The target is a DUF1987 domain-containing protein from Sulfurimonas sp.

Target sequence: MKNLNIQSSLDSPKVVLDYEKAFIEIEGKSYPGDTFAFYQPIIEWLKEYFSEDFIKSTTLNLKLQYFNSATAQTLYGIFDILKDSKCKDLKINWYYLKEDETSYEDFEDISDEFPSLDIVPISY

Starting minibinder sequence: SEDEEVAYQMGKFAKFVFISYFRKSPRFKRRRGEEVDEEEIERKARELALKKLGKLIEMYENGASLKEILKAIQEMLDELDEFYAREENR

Structure prediction before any mutation:
């Protein structure tokens, strides 16, 4: 698989999809005007990566400083892919600012919906 | 197939509505100093979300394409965000 890297913009996060390093990161603010168009290549990459019978120990970092409801819905779709994968060692880190109650509540909602995933909240 | 993808996308929207607007949330139901206004805001938000889901189902029954469904979902989610932003700031 090829790596996929997207630089951040005003309304869209930086995205790192690194096959060789088994490293996935989404960072910044996310409210693209067309959320499905922005995330579709990311979703397709993730589906291909997590469809294999053997998957390396993988790290996924979510460092979203802000995201709208369309991004939140997209995140639930991403977690569906992770939940159904055969990856035996998947580290999912949810980064949030200590004072950001909304982000922590989003983490709780996602964690409750996906109890088979070990999503780790990391305050900073 | 397109029909399968449409059903999947509608299901994701419905699931998001349930989690975001119909789960028990201490934040929206337990604020004492503004309890009456906040409960009414939450009730209005749930009503709006249900209307959006109903319209999405109607679009599907009328043969809307995947592109039309995705565009509608984006607009509906943006409108729900805008509703909350207006009420939180007033």

All the complex structures here are computed, and every effect on binding is judged from those predictions rather than measured.

We begin with L77->N in the binder's third helix, where leucine rests against the target's S69, A70 and Q73. The way I see it, the prediction is a large loss for binding. The variant cannot be placed on the target with confidence, so no new contacts explain the result. Losing leucine's nonpolar surface may matter in this sequence.

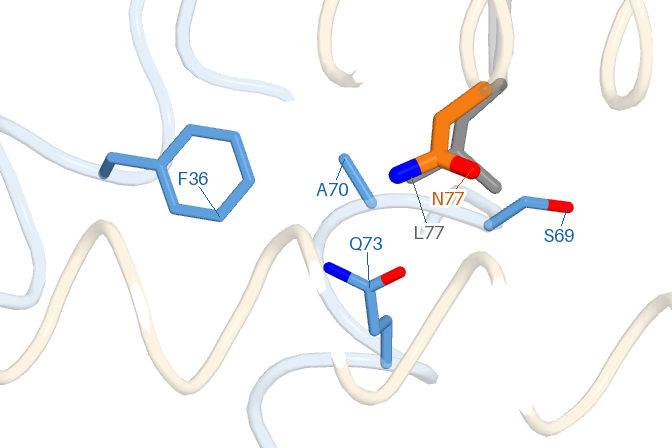
L77->N laid onto the earlier pose, with the old side chain gray, the new one orange and target F36, S69, A70 and Q73 blue. These views use one predicted model apiece and draw its polar contacts as dashes; the text follows the consensus of the predictions, so the two can differ.

A turn along that helix, D81->G removes an aspartate that lies against target S69 and hydrogen-bonds to both its side chain and backbone. This variant is predicted to perform far worse than the incumbent, still the starting design. Glycine only grazes S69, and binder F16 loses touch with it too. Since S69 begins a target helix, where backbone NH groups tend to need partners, I suspect the carboxylate serves as a cap.

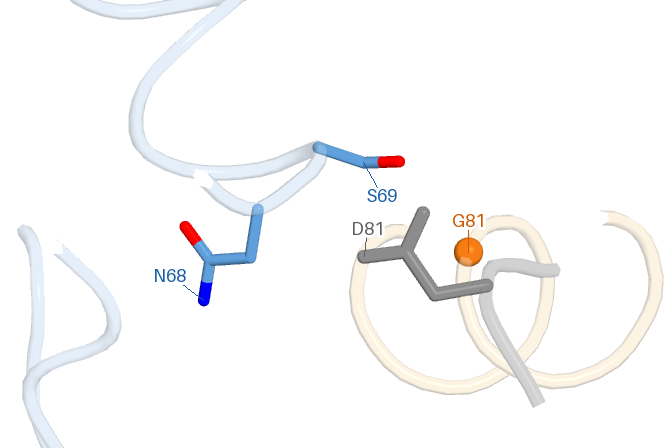
D81->G beside target N68 and S69.

D81->R puts a long, positive side chain in place of the same S69 partner. Predicted binding strength seems far lower than the incumbent's, and no reliable pose emerges. Arginine donates hydrogen bonds where aspartate accepts them, which probably makes it a poor match for this helix end.

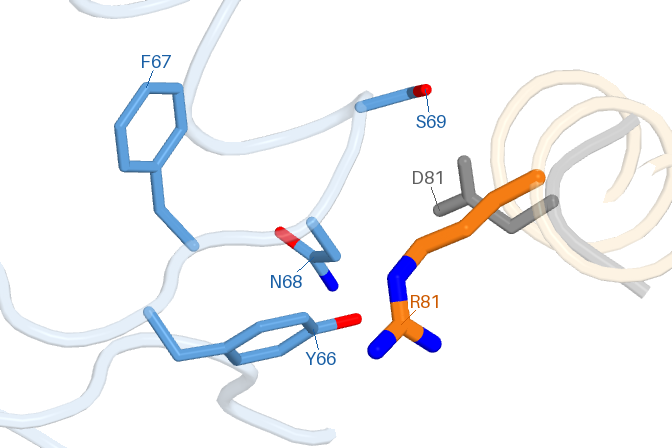
D81->R laid onto the earlier pose, near target Y66, F67, N68 and S69.

In the binder's first helix, K12->H and F13->D come together. K12 leans on target Q73, and F13 makes a backbone hydrogen bond with that residue. I read the prediction as a large loss for binding. The docking is uncertain, and I cannot separate the effects of the two mutations.

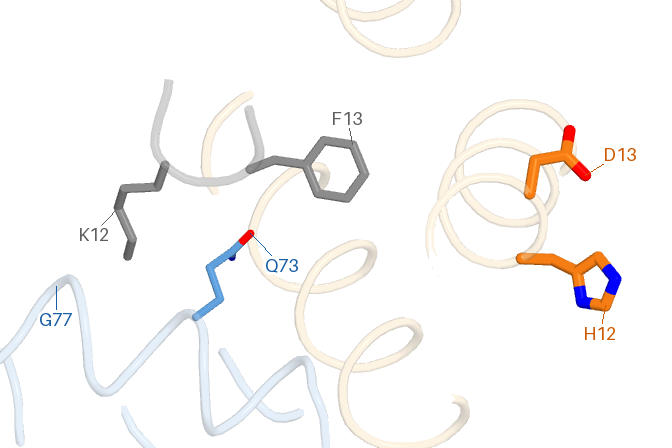
K12->H and F13->D laid onto the earlier pose, near target Q73 and G77.

R27->N shortens a first-helix arginine that only brushes target E105. Against the target, the variant is expected to perform far worse than the incumbent. It has no dependable pose, and so faint a contact hardly explains that. Perhaps the positive charge matters at longer range, since this stretch of the target is rich in acids.

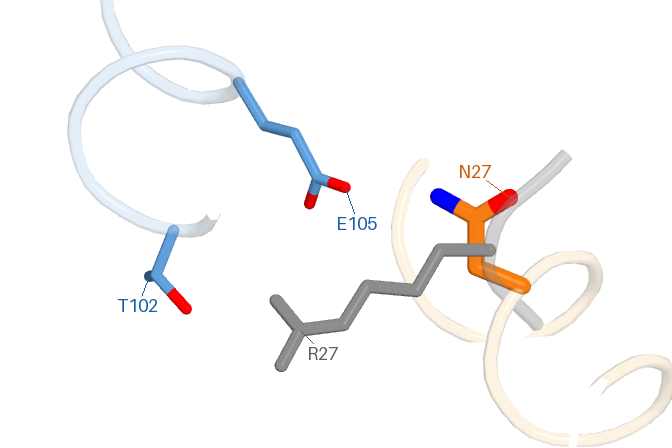
R27->N beside target T102 and E105.

Next, R23->V replaces the first-helix arginine that forms a salt bridge with target D112, while D81->E lengthens the acid bonded to target S69. Modelled binding strength seems far lower, with no trustworthy placement. Valine cannot make the salt bridge and glutamate may overshoot S69, but either mutation could be responsible.

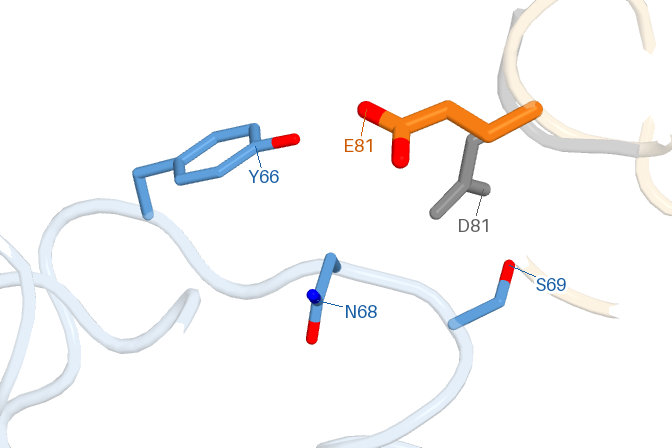
D81->E, from the double variant laid onto the earlier pose, near target Y66, N68 and S69.

L77->D puts an acid where leucine meets target S69, A70 and Q73. As I see it, this is a predicted gain for binding, and the variant becomes the incumbent. Aspartate stays against S69 and A70 and hydrogen-bonds to S69 and Q73. Elsewhere, binder K24 and R27 form salt bridges with target D106 and D109, and binder F13 settles against Q73, while binder K15 gives up its bridge to target D80 and its close fit against E113. The new polar bonds may be responsible, though the contacts do not tell me why the similarly sized asparagine fared so differently.

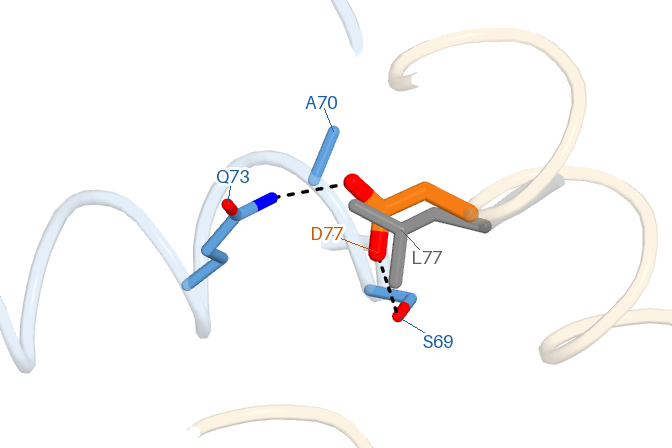
L77->D with target S69, A70 and Q73.

On that background, D77->F and D81->H replace both acids around target S69. Binder D77 has the contacts just described, while D81 touches target N68 and S69 and bonds to the S69 backbone. The variant is predicted to perform far worse than the incumbent, and its position on the target is unresolved. The rings may be too bulky here, although losing D81 could be enough by itself.

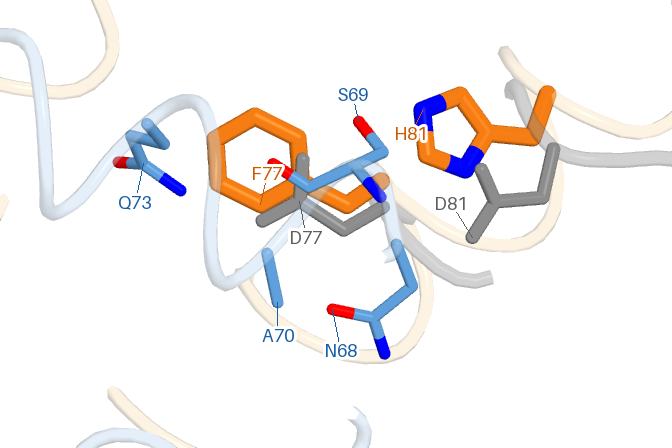
D77->F and D81->H laid onto the earlier pose, near target N68, S69, A70 and Q73.

R23->K is paired with K44->E. Binder R23 lies along target D109 and bridges to D112 and E113, whereas K44, in the second helix, has no lasting contact with the target. Predicted binding strength seems higher than the incumbent's, so both mutations are carried forward. Lysine keeps D109 and the D112 bridge but drops E113, and E44 stays clear of the target. These contacts do not explain the gain, and neither mutation can claim it alone.

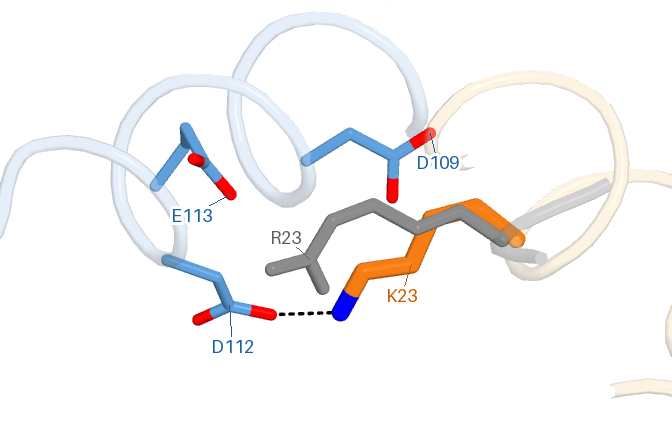
R23->K with target D109, D112 and E113.

D77->L now restores leucine, replacing an aspartate that sits against target S69 and A70 and hydrogen-bonds to Q73. I take this as a predicted gain for binding, giving a new incumbent with K23, E44 and L77. Leucine touches all of those target residues, while binder F13 eases off Q73. Nonpolar cover may now be worth more than the hydrogen bond. Evidently the order of leucine and aspartate depends on the rest of the binder.

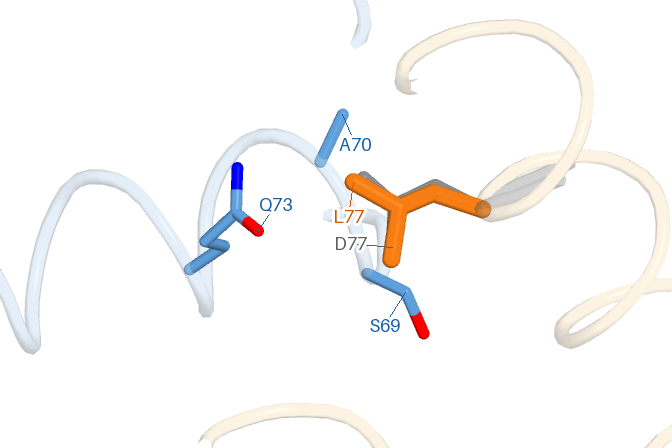
D77->L with target S69, A70 and Q73.

L77->N is then tried in this newer sequence, again replacing the leucine against target S69, A70 and Q73. The variant is expected to perform on par with the incumbent and is not kept. Asparagine holds on to S69 and A70 and hydrogen-bonds to Q73, and binder F13 moves back against Q73. The mutation that was so costly at first is now tolerated, perhaps because the design with K23 and E44 depends less on this position.

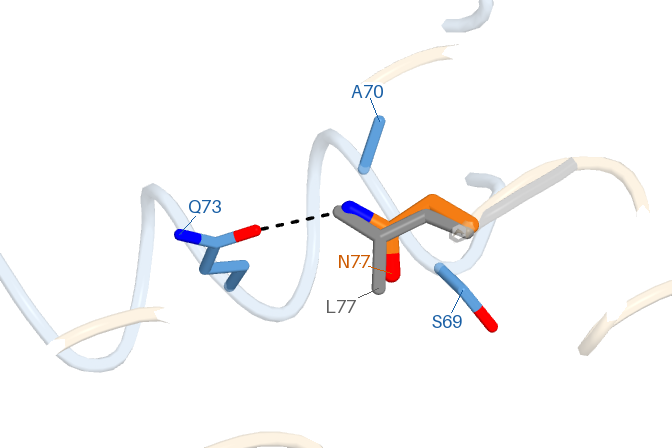
L77->N with target S69, A70 and Q73.

K15->F replaces a first-helix lysine that forms a salt bridge with target E113. Computed binding strength seems level with the incumbent's, so lysine stays. The phenylalanine turns to target Y76, and that aromatic contact plausibly makes up for the lost charge pair.

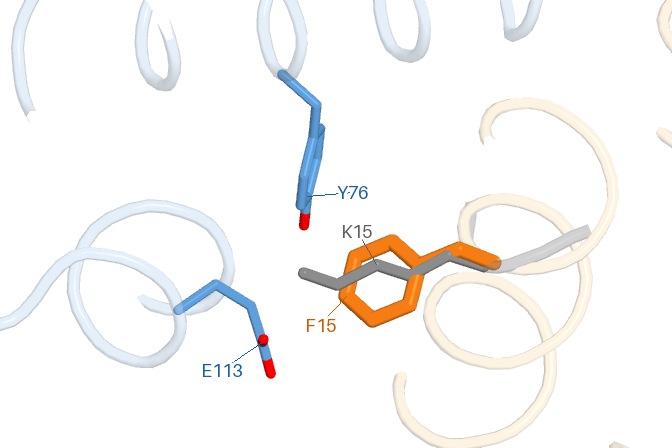
K15->F with target Y76 and E113.

K23->R comes with K67->E. Binder K23 touches target D109 and bridges to D112, while K67, in the third helix, makes no persistent contact. To my eye, the prediction is a non-event for binding, and neither is adopted. Arginine adds contact and a salt bridge with target E113, binder K12 closes on Q73, and E67 remains unengaged. Either basic residue seems to serve at 23, though K67->E could mask a difference.

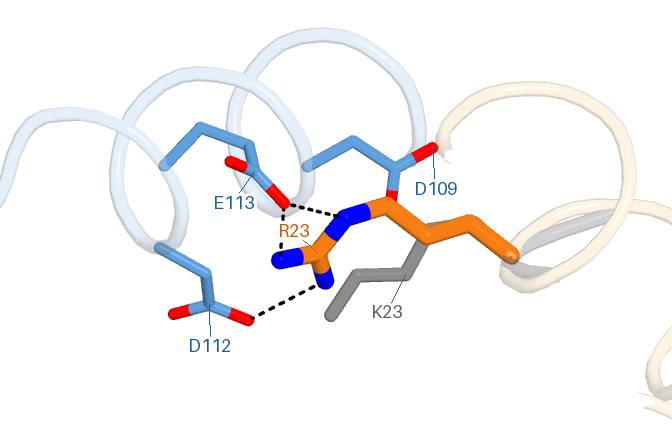
K23->R with target D109, D112 and E113.

Q74->G and L77->M both alter the third helix. Binder Q74 hydrogen-bonds to the side chain and backbone of target T35, and L77 covers S69, A70 and Q73. The variant is predicted to perform worse than the incumbent. Methionine keeps leucine's partners, but glycine loses T35, and fresh contacts from binder K12 to Q73 and K23 to E113 do not compensate. I suspect the glycine, which also tends to destabilize helices, but it is not tested alone.

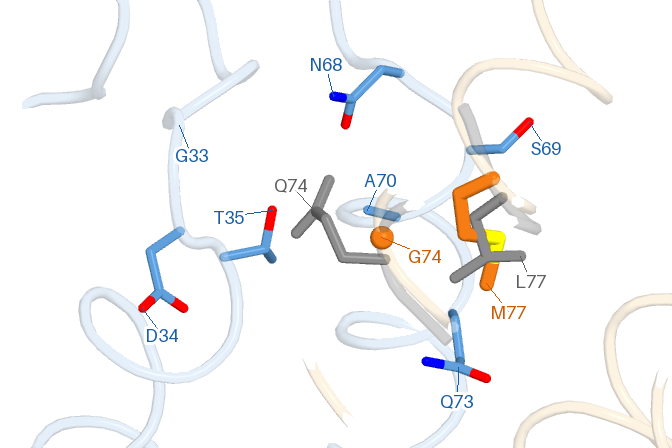
Q74->G and L77->M near target G33, D34, T35, N68, S69, A70 and Q73.

F16->E is combined with Y84->I. Binder F16, in the first helix, nestles among target S69, A72, Q73 and Y76, while Y84 in the third only skims S69. Modelled binding strength seems far lower than the incumbent's. Glutamate retains just S69, with a hydrogen bond, and I84 is out of contact. Binder I19 leaves Y76 and E113, and K23 loses D112, although binder Y8 and Q9 find hydrogen bonds to target D80 and Q73. A charge in this largely nonpolar patch is my likeliest explanation, with Y84->I possibly contributing.

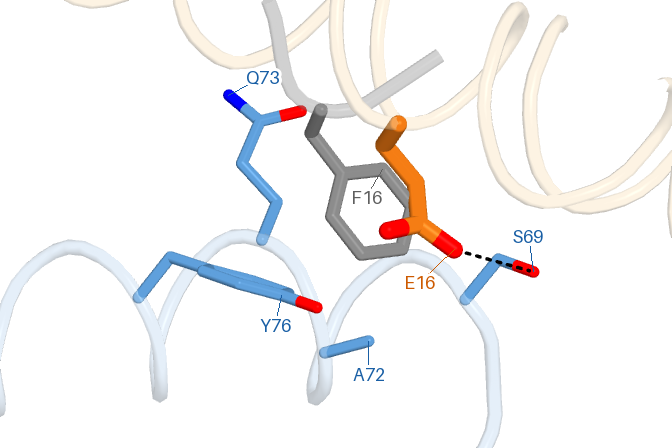
F16->E with target S69, A72, Q73 and Y76.

K12->Q changes a binder lysine that, in the incumbent, scarcely reaches target Q73. I see a predicted non-event for binding, and K12 remains. Glutamine hydrogen-bonds to target D80, but such a bond at the edge of the interface probably gains little over one to water.

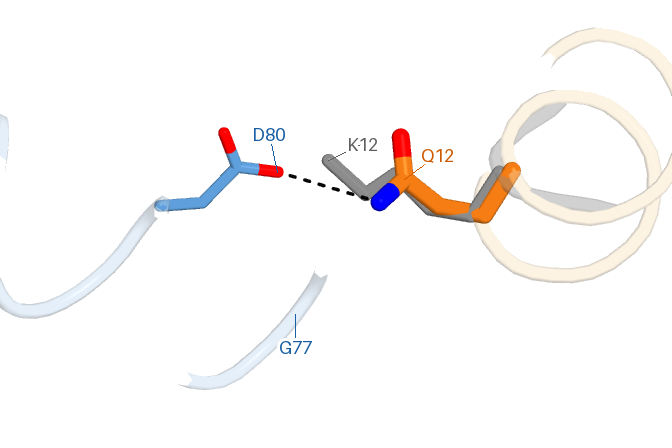
K12->Q near target G77 and D80.

I73->A trims the third-helix isoleucine that rests on target F36. The variant is expected to perform on par with the incumbent and is set aside. Alanine hardly reaches F36, but binder Q74 now lies against target T35 and bonds to the backbone of P32 and G33. Binder R27 loses its bridge to E105, and L77 loses target Q73. The new glutamine contacts may offset these losses.

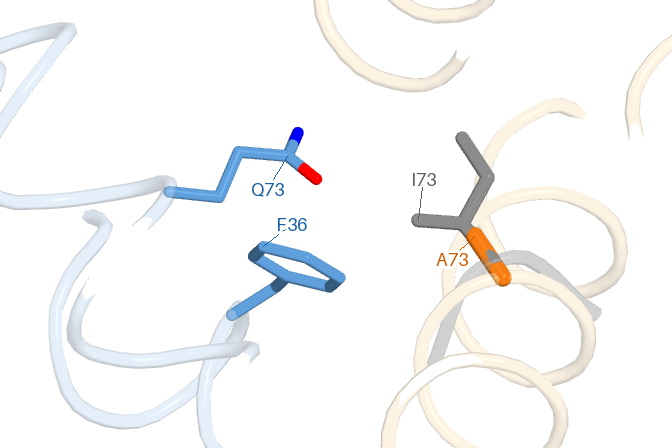
I73->A near target F36 and Q73.

F16->V shrinks the binder side chain that spans target S69, A72, Q73 and Y76. Predicted binding strength seems level with the incumbent's, which stands. Valine keeps Q73 and Y76, binder Y8 and Q9 hydrogen-bond to target D80 and Q73, and binder L77 slips off Q73. Set beside the glutamate variant, this suggests that nonpolar character matters more here than a ring.

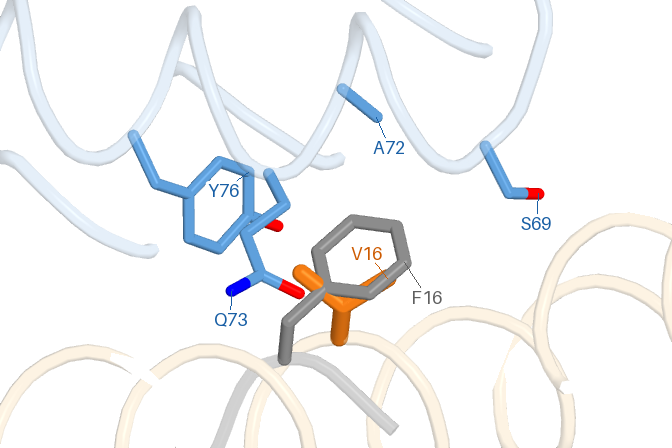
F16->V with target S69, A72, Q73 and Y76.

F13->Y adds a hydroxyl to a binder ring that makes only glancing contact with target Q73. The way I see it, this is a predicted non-event for binding, and F13 stays. Tyrosine touches Q73 just as lightly, so the hydroxyl apparently finds no useful partner.

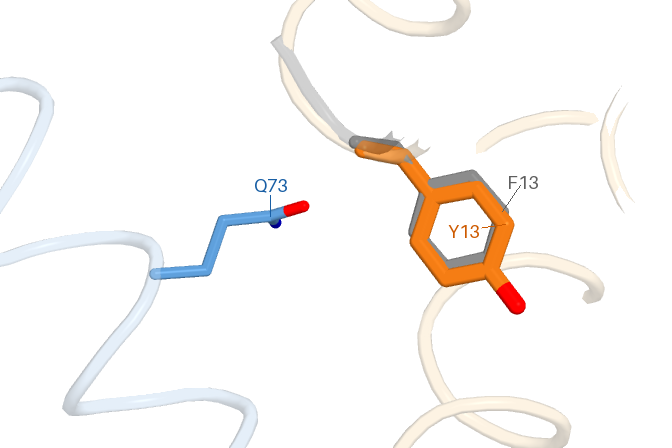
F13->Y beside target Q73.

The best design overall carries R23->K and K44->E, with position 77 back at leucine. Its interface is modelled with confidence, and it is predicted to bind far better than the starting design.

Final sequence: SEDEEVAYQMGKFAKFVFISYFKKSPRFKRRRGEEVDEEEIEREARELALKKLGKLIEMYENGASLKEILKAIQEMLDELDEFYAREENR

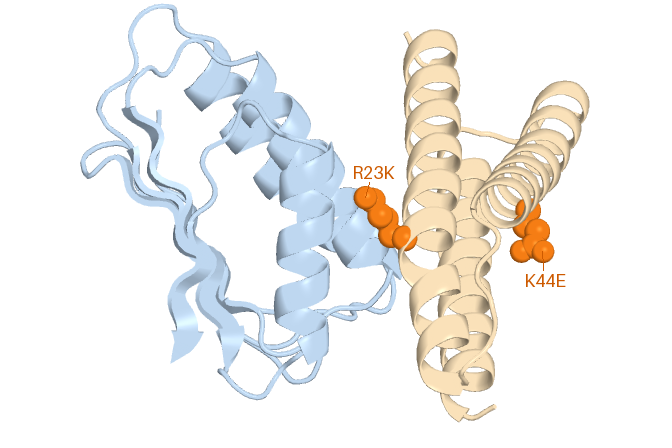
The final complex, with the target pale blue, the binder pale orange and the side chains that differ from the start as orange spheres.

For this target, the predictions favor aspartate at binder position 81, hydrogen-bonded to target S69, and a nonpolar residue at 16 against target Q73 and Y76, with binder I19 alongside. Leucine at 77 suits the final sequence, though small polar residues can work there depending on the background. Binder Q74 supplies hydrogen bonds to target T35, while binder L70 and I73 cover F36, with room for alanine at 73. Along the first helix, the models favor basic side chains facing the target's acids: K23 to D112, K24 to D106, R27 to E105 and D109, and R31 to E105. Of these, only 23 and 27 are probed by mutation. Binder positions 12, 13 and 15 each tolerate the single substitution tried.

The predictions argue most directly against replacing binder D81 or removing the charge at 27. On the weaker evidence of paired mutations, they also disfavor an acid at 16, glycine at 74, valine at 23, rings at 77 and 81, and histidine at 12 together with aspartate at 13.